Designing a minibinder against a Bacillaceae group-specific protein

The target is a protein from the Bacillaceae annotated as a group-specific protein, and the sequence used here may be a single domain of it. Its binding site combines a helical surface with an adjoining stretch of strand.

Target sequence: MFDPTAYENIKVVLEGIVYENDLQGEILVIERNDLVNLADLSRSFNITFTHKDDIQHKVQVKIGLLSTFKQIASEWMTIHEQPGAGFSITFVINEALNEVLVKRMNKYMKQRTIGLFDVQWKKVIYSDQTINYEFLLQKNTILTENIMDEIPSIITLAIDILVSIDDMI

Starting binder, 75 residues: MTFTARELLRGLARVRERDPFASPSAEVYLRYLERRAERGEGISADLLRRERRGTSDPGLREFVTELIERLEASR

Structure prediction before any mutation:
């Protein structure tokens, strides 16, 4: 039995911090999902926000937690790894961007998160010719209960990046 | 449809009066809504319904369901 888990404790702290930032008036939470995948016993949580002034939601930030079977097993098997969750930040940009701007954003995000996150991006083209860009920042280590006090700085970093990339477009 | 801050505070108070089992996520969301309402901000029914739809946490789902019912009934 793995309840309570590090995942659940991290999730509660994360959502509290994001909601606190919403209450301070800079961001607006627009969506949250807390899902269990019964096929592989994984759990995922995400909470999505925008800058309060972005009425059209052109840039969205999705903060994600993922607990896979491997993480659950490590808690039960007393493996030396600390229990935790995968942590990600996804910037969804609902605008067509030129190639120069995409490369500039990618470089900026890599520099801002050097040593902490792996950065990749994709361009999604729909049949109605709408185009979205997604920048995935994947934390390169597991987010554990021992470092939960770093979550506020990580959320501040995500908001800083949001403001900066909104200024670029 | 949007509920005012006063409607939200009344609904939250009524939900607190029952003796329900609450999850940690439900407590976080309840406190967020209380502080939002204390600042004079209401909430949309659509946002509450999205919260209900987007959670697998039974305690949070029950809390939000009860809150919506009480808010709609007071109209």
């Amino acid at each position: 039995m793995f309840d309570p888990t590090a995942y659940e404790n991290i999730k509660v702290v994360l959502e509290g911090i994001v909601y606190e930032n919403d209450l301070q008036g800079e961001i607006l939470v627009i969506e949250r999902n807390d899902l269990v995948n019964l096929a592989d016993l994984s759990r995922s949580f995400n909470i999505t926000f925008t800058h309060k002034d972005d009425i059209q939601h052109k840039v969205q930030v999705k903060i994600g937690l993922l607990s896979t079977f491997k993480q659950i097993a490590s808690e039960w098997m007393t493996i030396h790894e600390q229990p935790g969750a995968g942590f990600s930040i996804t910037f969804v940009i609902n605008e067509a961007l030129n190639e120069v701007l995409v490369k500039r954003m990618n470089k900026y995000m890599k520099q801002r998160t050097i040593g902490l996150f792996d950065v990749q991006w994709k361009k999604v083209i729909y049949s109605d010719q709408t185009i979205n860009y997604e920048f995935l920042l994947q934390k390169n280590t597991i987010l554990t209960e021992n470092i939960m006090d770093e979550i506020p700085s990580i959320i501040t970093l995500a908001i800083d990046i949001l403001v900066s990339i909104d200024d670029m477009i | 449809m949007t509920f005012t801050a006063r409607e939200l505070l009344r609904g939250l108070a009524r939900v607190r009066e029952r003796d329900p089992f609450a999850s940690p996520s439900a407590e976080v969301y309840l406190r967020y809504l209380e502080r939002r309402a204390e600042r004079g901000e209401g909430i949309s029914a659509d946002l509450l319904r999205r919260e209900r739809r987007g959670t697998s946490d039974p305690g949070l789902r029950e809390f939000v369901t009860e809150l919506i019912e009480r808010l709609e009934a007071s109209r």

The helical part of the site runs from target E8 to L23 and the strand part from L28 to V36. The starting binder lays helix 2 against the helical part, while helix 3 and the loop after it meet the strand. All structures and effects on binding described here are computed, not measured. Each mutant is made from the baseline, the best design so far, and compared with it.

The first mutant is R39->K + R50->L. Binder R39, on helix 2, hydrogen bonds to the backbone of target L23, and R50, on helix 3, only grazes target I30. Checked in silico, the pair looks like a downgrade, and the starting design remains the baseline. No reliable bound arrangement emerges. The shorter lysine may miss the backbone, or leucine may suit the polar surroundings of position 50 poorly.

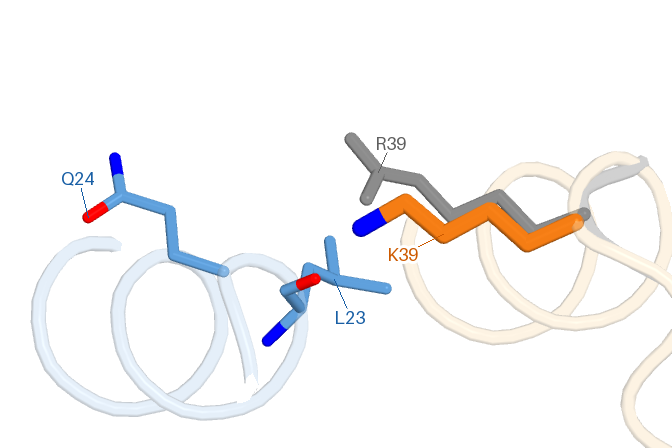
R39->K beside target L23 and Q24, with the old side chain in gray, the new one in orange and target residues in blue. Only one of the repeated predictions is pictured each time, with dashes for its possible hydrogen bonds; the discussion ignores those that don't recur across predictions.

In A26->G + V28->L, both on helix 2, A26 has no lasting target contact and V28 rests on target E15 and Y19. Modeling suggests that the binder gains a great deal of affinity, and both mutations enter the baseline. Binder L28 also reaches target V12 and G16, while G26 stays out of contact. Elsewhere, binder Y29 meets target R32 and binder L47 meets target I30, though binder P24 loosens from target V12. Leucine plausibly fills the space over the small target glycine better than valine, but the change at 26 may contribute too.

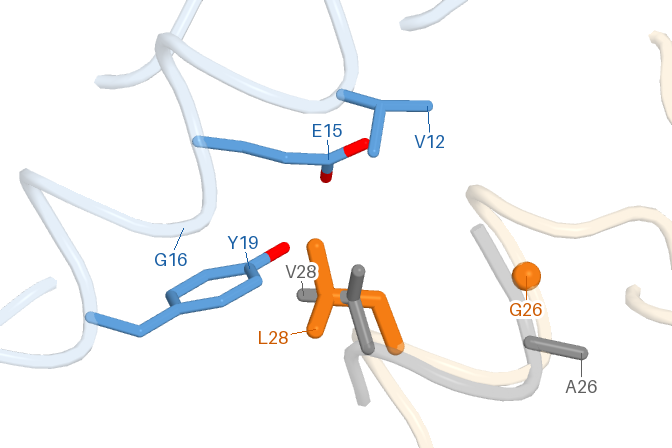
V28->L and A26->G, with target V12, E15, G16 and Y19.

P24->M + Y32->M also alters helix 2. Binder P24 now just brushes target V12, whereas Y32 lies against target Y19, D22 and L23 and hydrogen bonds to D22. The predicted consequence for complex formation is a large loss, so the baseline stands. The model cannot place this binder with confidence. Methionine lacks tyrosine's ring and hydroxyl, a likely cause, although removing the proline could also disturb the start of the helix.

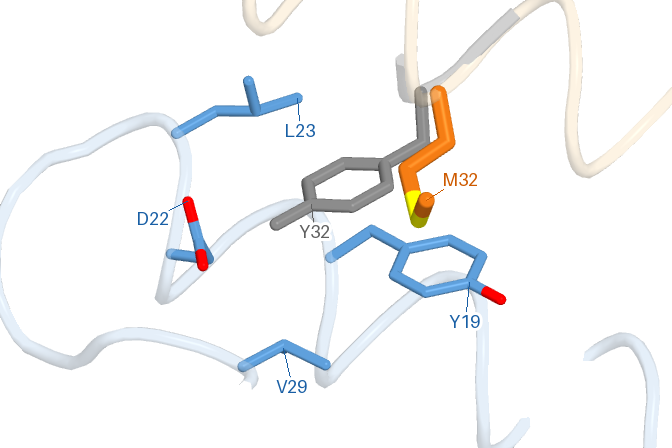
Y32->M among target Y19, D22, L23 and V29.

The binder is next changed by R50->K. In the baseline, this arginine hydrogen bonds to the backbone of target I30 and leans on target E31. What follows for predicted binding is enhancement, and K50 is kept. The lysine stays against E31 without the backbone bond, and binder S25 adds a hydrogen bond to target R32. A slimmer positive side chain may fit more easily beside the glutamate.

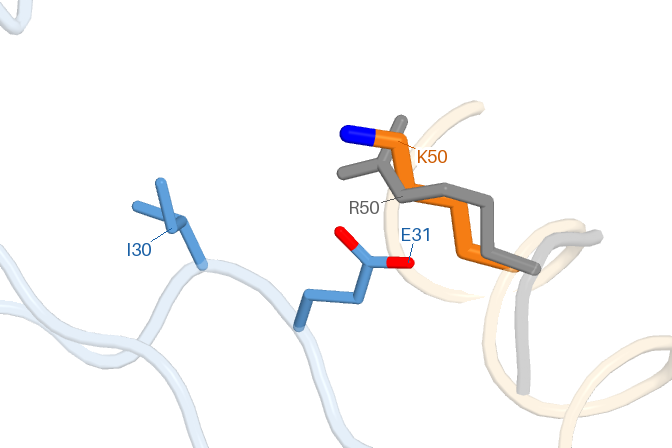
R50->K next to target I30 and E31.

L28->Q + E51->S replaces the binder leucine that covers target V12, E15 and Y19, along with the helix 3 glutamate that forms a salt bridge with target R32. Predicted affinity is severely compromised, and neither mutation is retained. No dependable complex is found. Glutamine brings a polar amide to a largely nonpolar contact and serine cannot supply the charge pair, so either could be responsible.

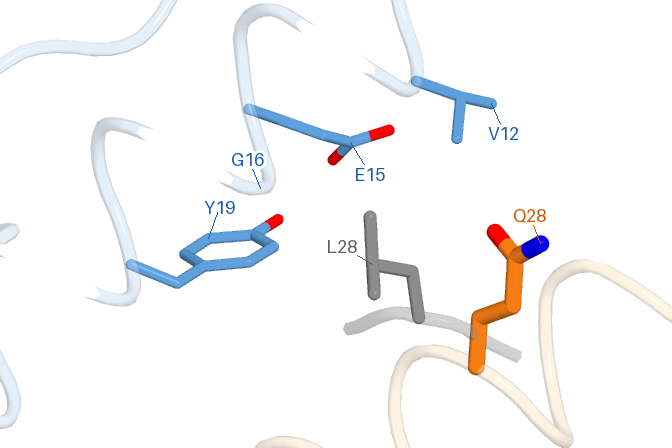
L28->Q facing target V12, E15, G16 and Y19.

S25->P + L28->F changes the same leucine together with binder S25, which hydrogen bonds to target E15 and R32. In silico this looks like a major downgrade, leaving the baseline as it is. The binder has no convincing position on the target. Proline removes the hydrogen-bonding hydroxyl and phenylalanine may be too bulky, but the pair does not separate these effects.

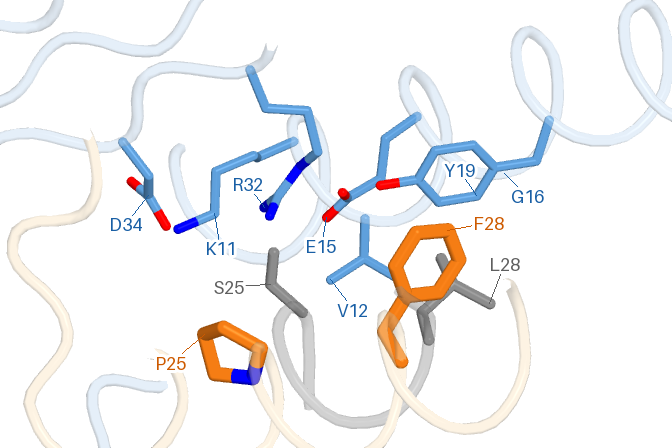
L28->F and S25->P, with target residues including V12, E15, Y19 and R32.

E17->R reverses the charge of a binder loop residue with no steady hold on the target. Modeling suggests that the binder gains affinity, and R17 joins the baseline. The arginine makes no steady contact either. Binder S23 picks up a hydrogen bond to target E8, and binder E51 packs less closely on target R32 while keeping its salt bridge. Direct contacts at 17 do not explain the result, though extra positive charge may suit this acidic site.

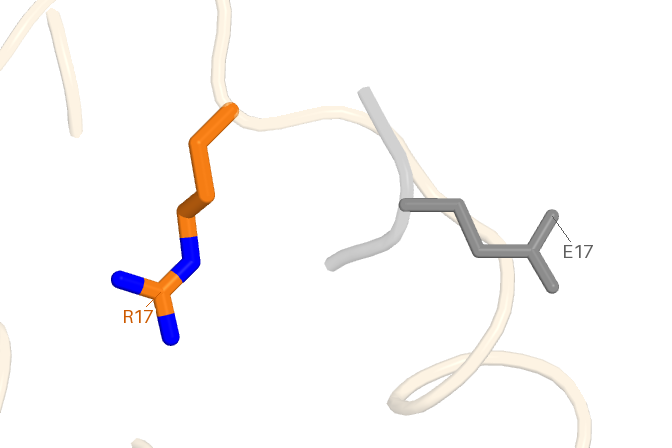
E17->R, with no target residue near enough to draw.

Y32->S shortens the binder tyrosine, which at this stage touches target Y19, D22, L23 and V29 and hydrogen bonds to D22. For complex formation the prediction is a heavy loss, and the tyrosine stays. No trustworthy complex forms in the model. Serine has a hydroxyl, but presumably neither the reach to use it here nor the bulk to cover the surrounding side chains.

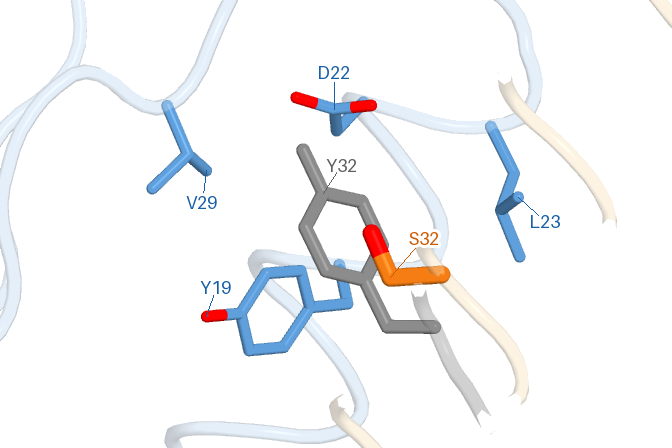
Y32->S with target Y19, D22, L23 and V29.

The binder is then changed by S44->A, at a loop position that does not regularly touch the target. What follows is a strong impairment of predicted binding, so the mutation is dropped. A44 is also out of contact, but the binder shifts. Its R36 gains a salt bridge with target D22 and touches target L28, while its S23, R35 and G54 lose their bonds to target E8, E20 and D34, respectively. The serine may cap the start of helix 3 and so help position the binding surface.

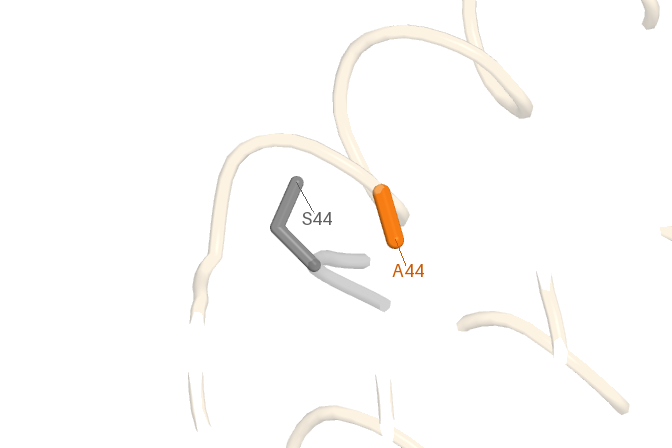
S44->A, with no target residue close enough to show.

In L28->A + Y29->F, the binder leucine starts out on target V12, E15 and Y19, and the tyrosine on target Y19 and R32. Predicted affinity is essentially unaltered, and the baseline is unchanged. A28 keeps only E15 and F29 only R32, while binder R36 forms a salt bridge with target D22 and settles on L23. These new contacts may offset the lost packing. Leucine at 28 is evidently dispensable in this combination.

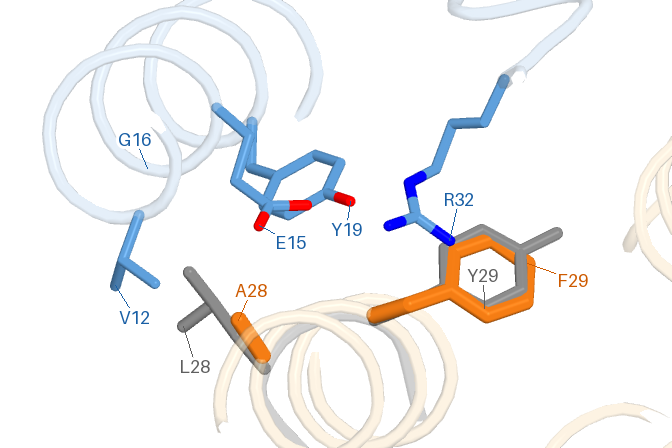
L28->A and Y29->F, with target V12, E15, G16, Y19 and R32.

M1->S + L71->A alters the binder's first residue and a leucine in helix 4, neither of which steadily contacts the target. Checked computationally, it looks like a substantial downgrade and is set aside. The model finds no assured binding mode. Interface contacts offer no explanation, but trimming hydrophobic side chains may weaken the binder's own fold.

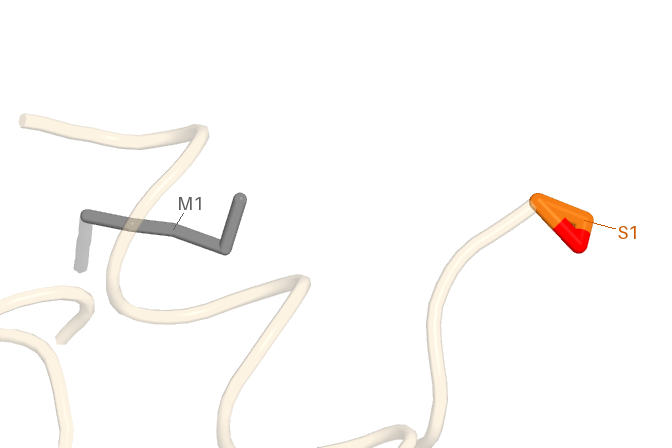
M1->S, with no target residue within drawing range.

Y32->M, this time alone, replaces the binder ring that spans target Y19, D22, L23 and V29 and bonds to D22. Modeling suggests that the binder loses much of its affinity, so Y32 remains. The complex is again uncertain, showing that this mutation can do the damage without P24->M. Taken with the serine mutant, it implies that neither a small hydroxyl side chain nor flexible hydrophobic bulk can stand in for tyrosine.

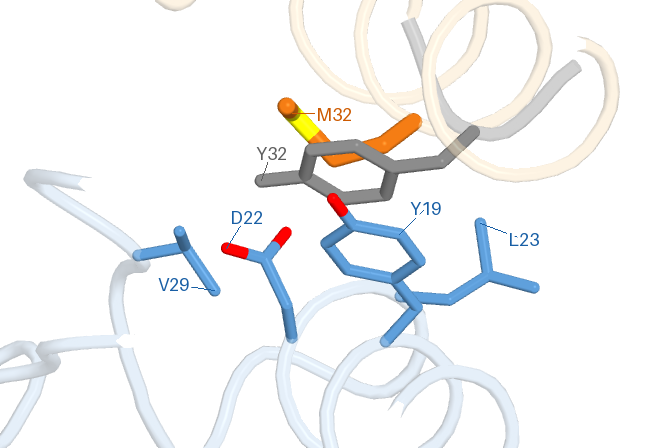
Y32->M against target Y19, D22, L23 and V29.

E51->A removes the binder carboxylate paired with target R32. The computed effect on complex formation is a large loss, and E51 is retained. No well-defined complex remains. Alanine is generally comfortable in a helix, so the missing salt bridge is the likely cause, in keeping with the earlier mutant containing E51->S.

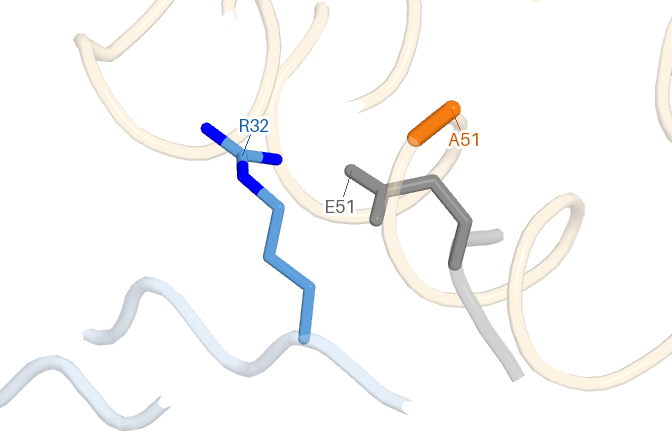
E51->A opposite target R32.

The binder is changed by R35->K + L47->W. Its R35, on helix 2, pairs with target E20 and rests on L23, and its L47, on helix 3, touches target I30. What follows in the prediction is impairment, and the baseline holds. K35 keeps L23 but loses the salt bridge. W47 spreads across target V29, I30 and R32, and binder R36 bonds to the backbone of target V29. However, binder R39, K50 and S56 lose their packing on target L23, E31 and L35, respectively. Lysine may fall short of E20, or the large ring may pry neighboring contacts apart.

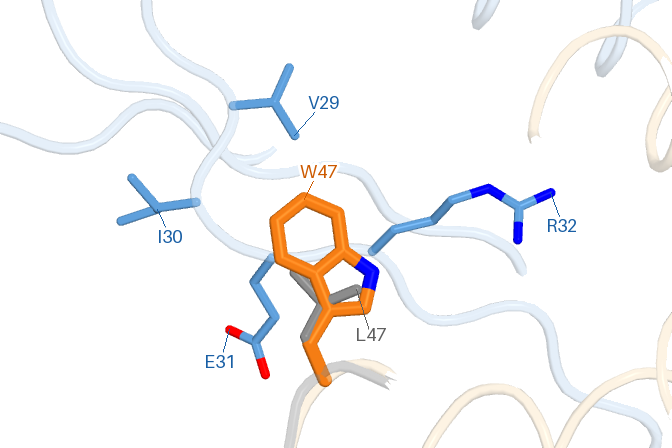
L47->W beside target V29, I30, E31 and R32.

Y29->F + R36->K changes the binder tyrosine lying on target Y19 and R32, and a helix 2 arginine that only skims target L23, L28 and V29. Predicted affinity is improved, and both mutations are carried forward. F29 keeps R32 alone, K36 forms a salt bridge with target D22 and rests on L23, and binder S56 gains packing on target V36. Lysine may fit well beside D22, but neither mutation is tested alone, and R36 makes the same bridge in mutants with no predicted gain.

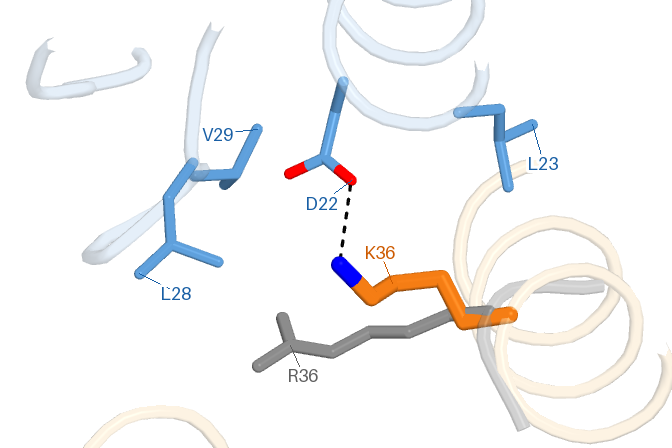
R36->K with target D22, L23, L28 and V29.

This mutant is the best design overall. It carries E17->R + A26->G + V28->L + Y29->F + R36->K + R50->K, has a confidently modeled interface, and is predicted to bind far better than the starting binder.

Final binder sequence: MTFTARELLRGLARVRRRDPFASPSGELFLRYLERKAERGEGISADLLRKERRGTSDPGLREFVTELIERLEASR

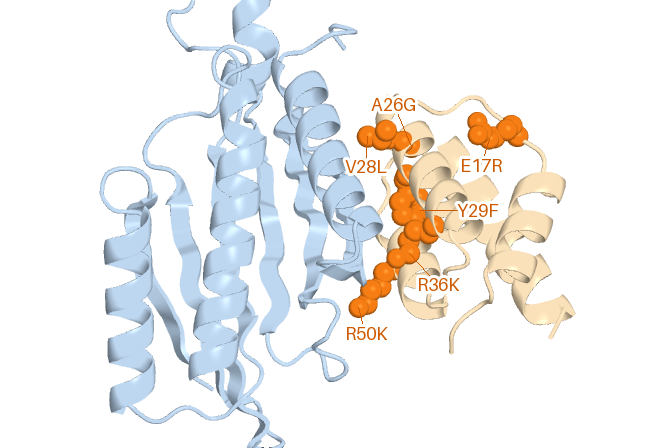
The final complex, with the target in pale blue, the binder in pale orange and the mutated side chains as orange spheres.

Against this target, the predictions most clearly favor a tyrosine at binder position 32, covering target Y19 and L23 and bonding to D22, and a glutamate at 51, paired with target R32. They also favor positive side chains facing the acidic rim, with binder R35, K36 and K50 meeting target E20, D22 and E31, and an arginine at 17 away from direct contact. Leucine at 28 features in the best design, though alanine is tolerated alongside F29. Binder S23 and S25 supply hydrogen bonds to the target helix, F29 and L47 pack on the strand, and G54 and S56 make backbone bonds to target D34.

The predictions argue against serine or methionine at binder position 32 and against removing the charge at 51. On the weaker evidence of paired mutations, they disfavor proline at 25, glutamine or phenylalanine at 28, and tryptophan at 47. They also favor preserving binder S44 and the M1 and L71 pair, even though these residues make no steady contact with the target.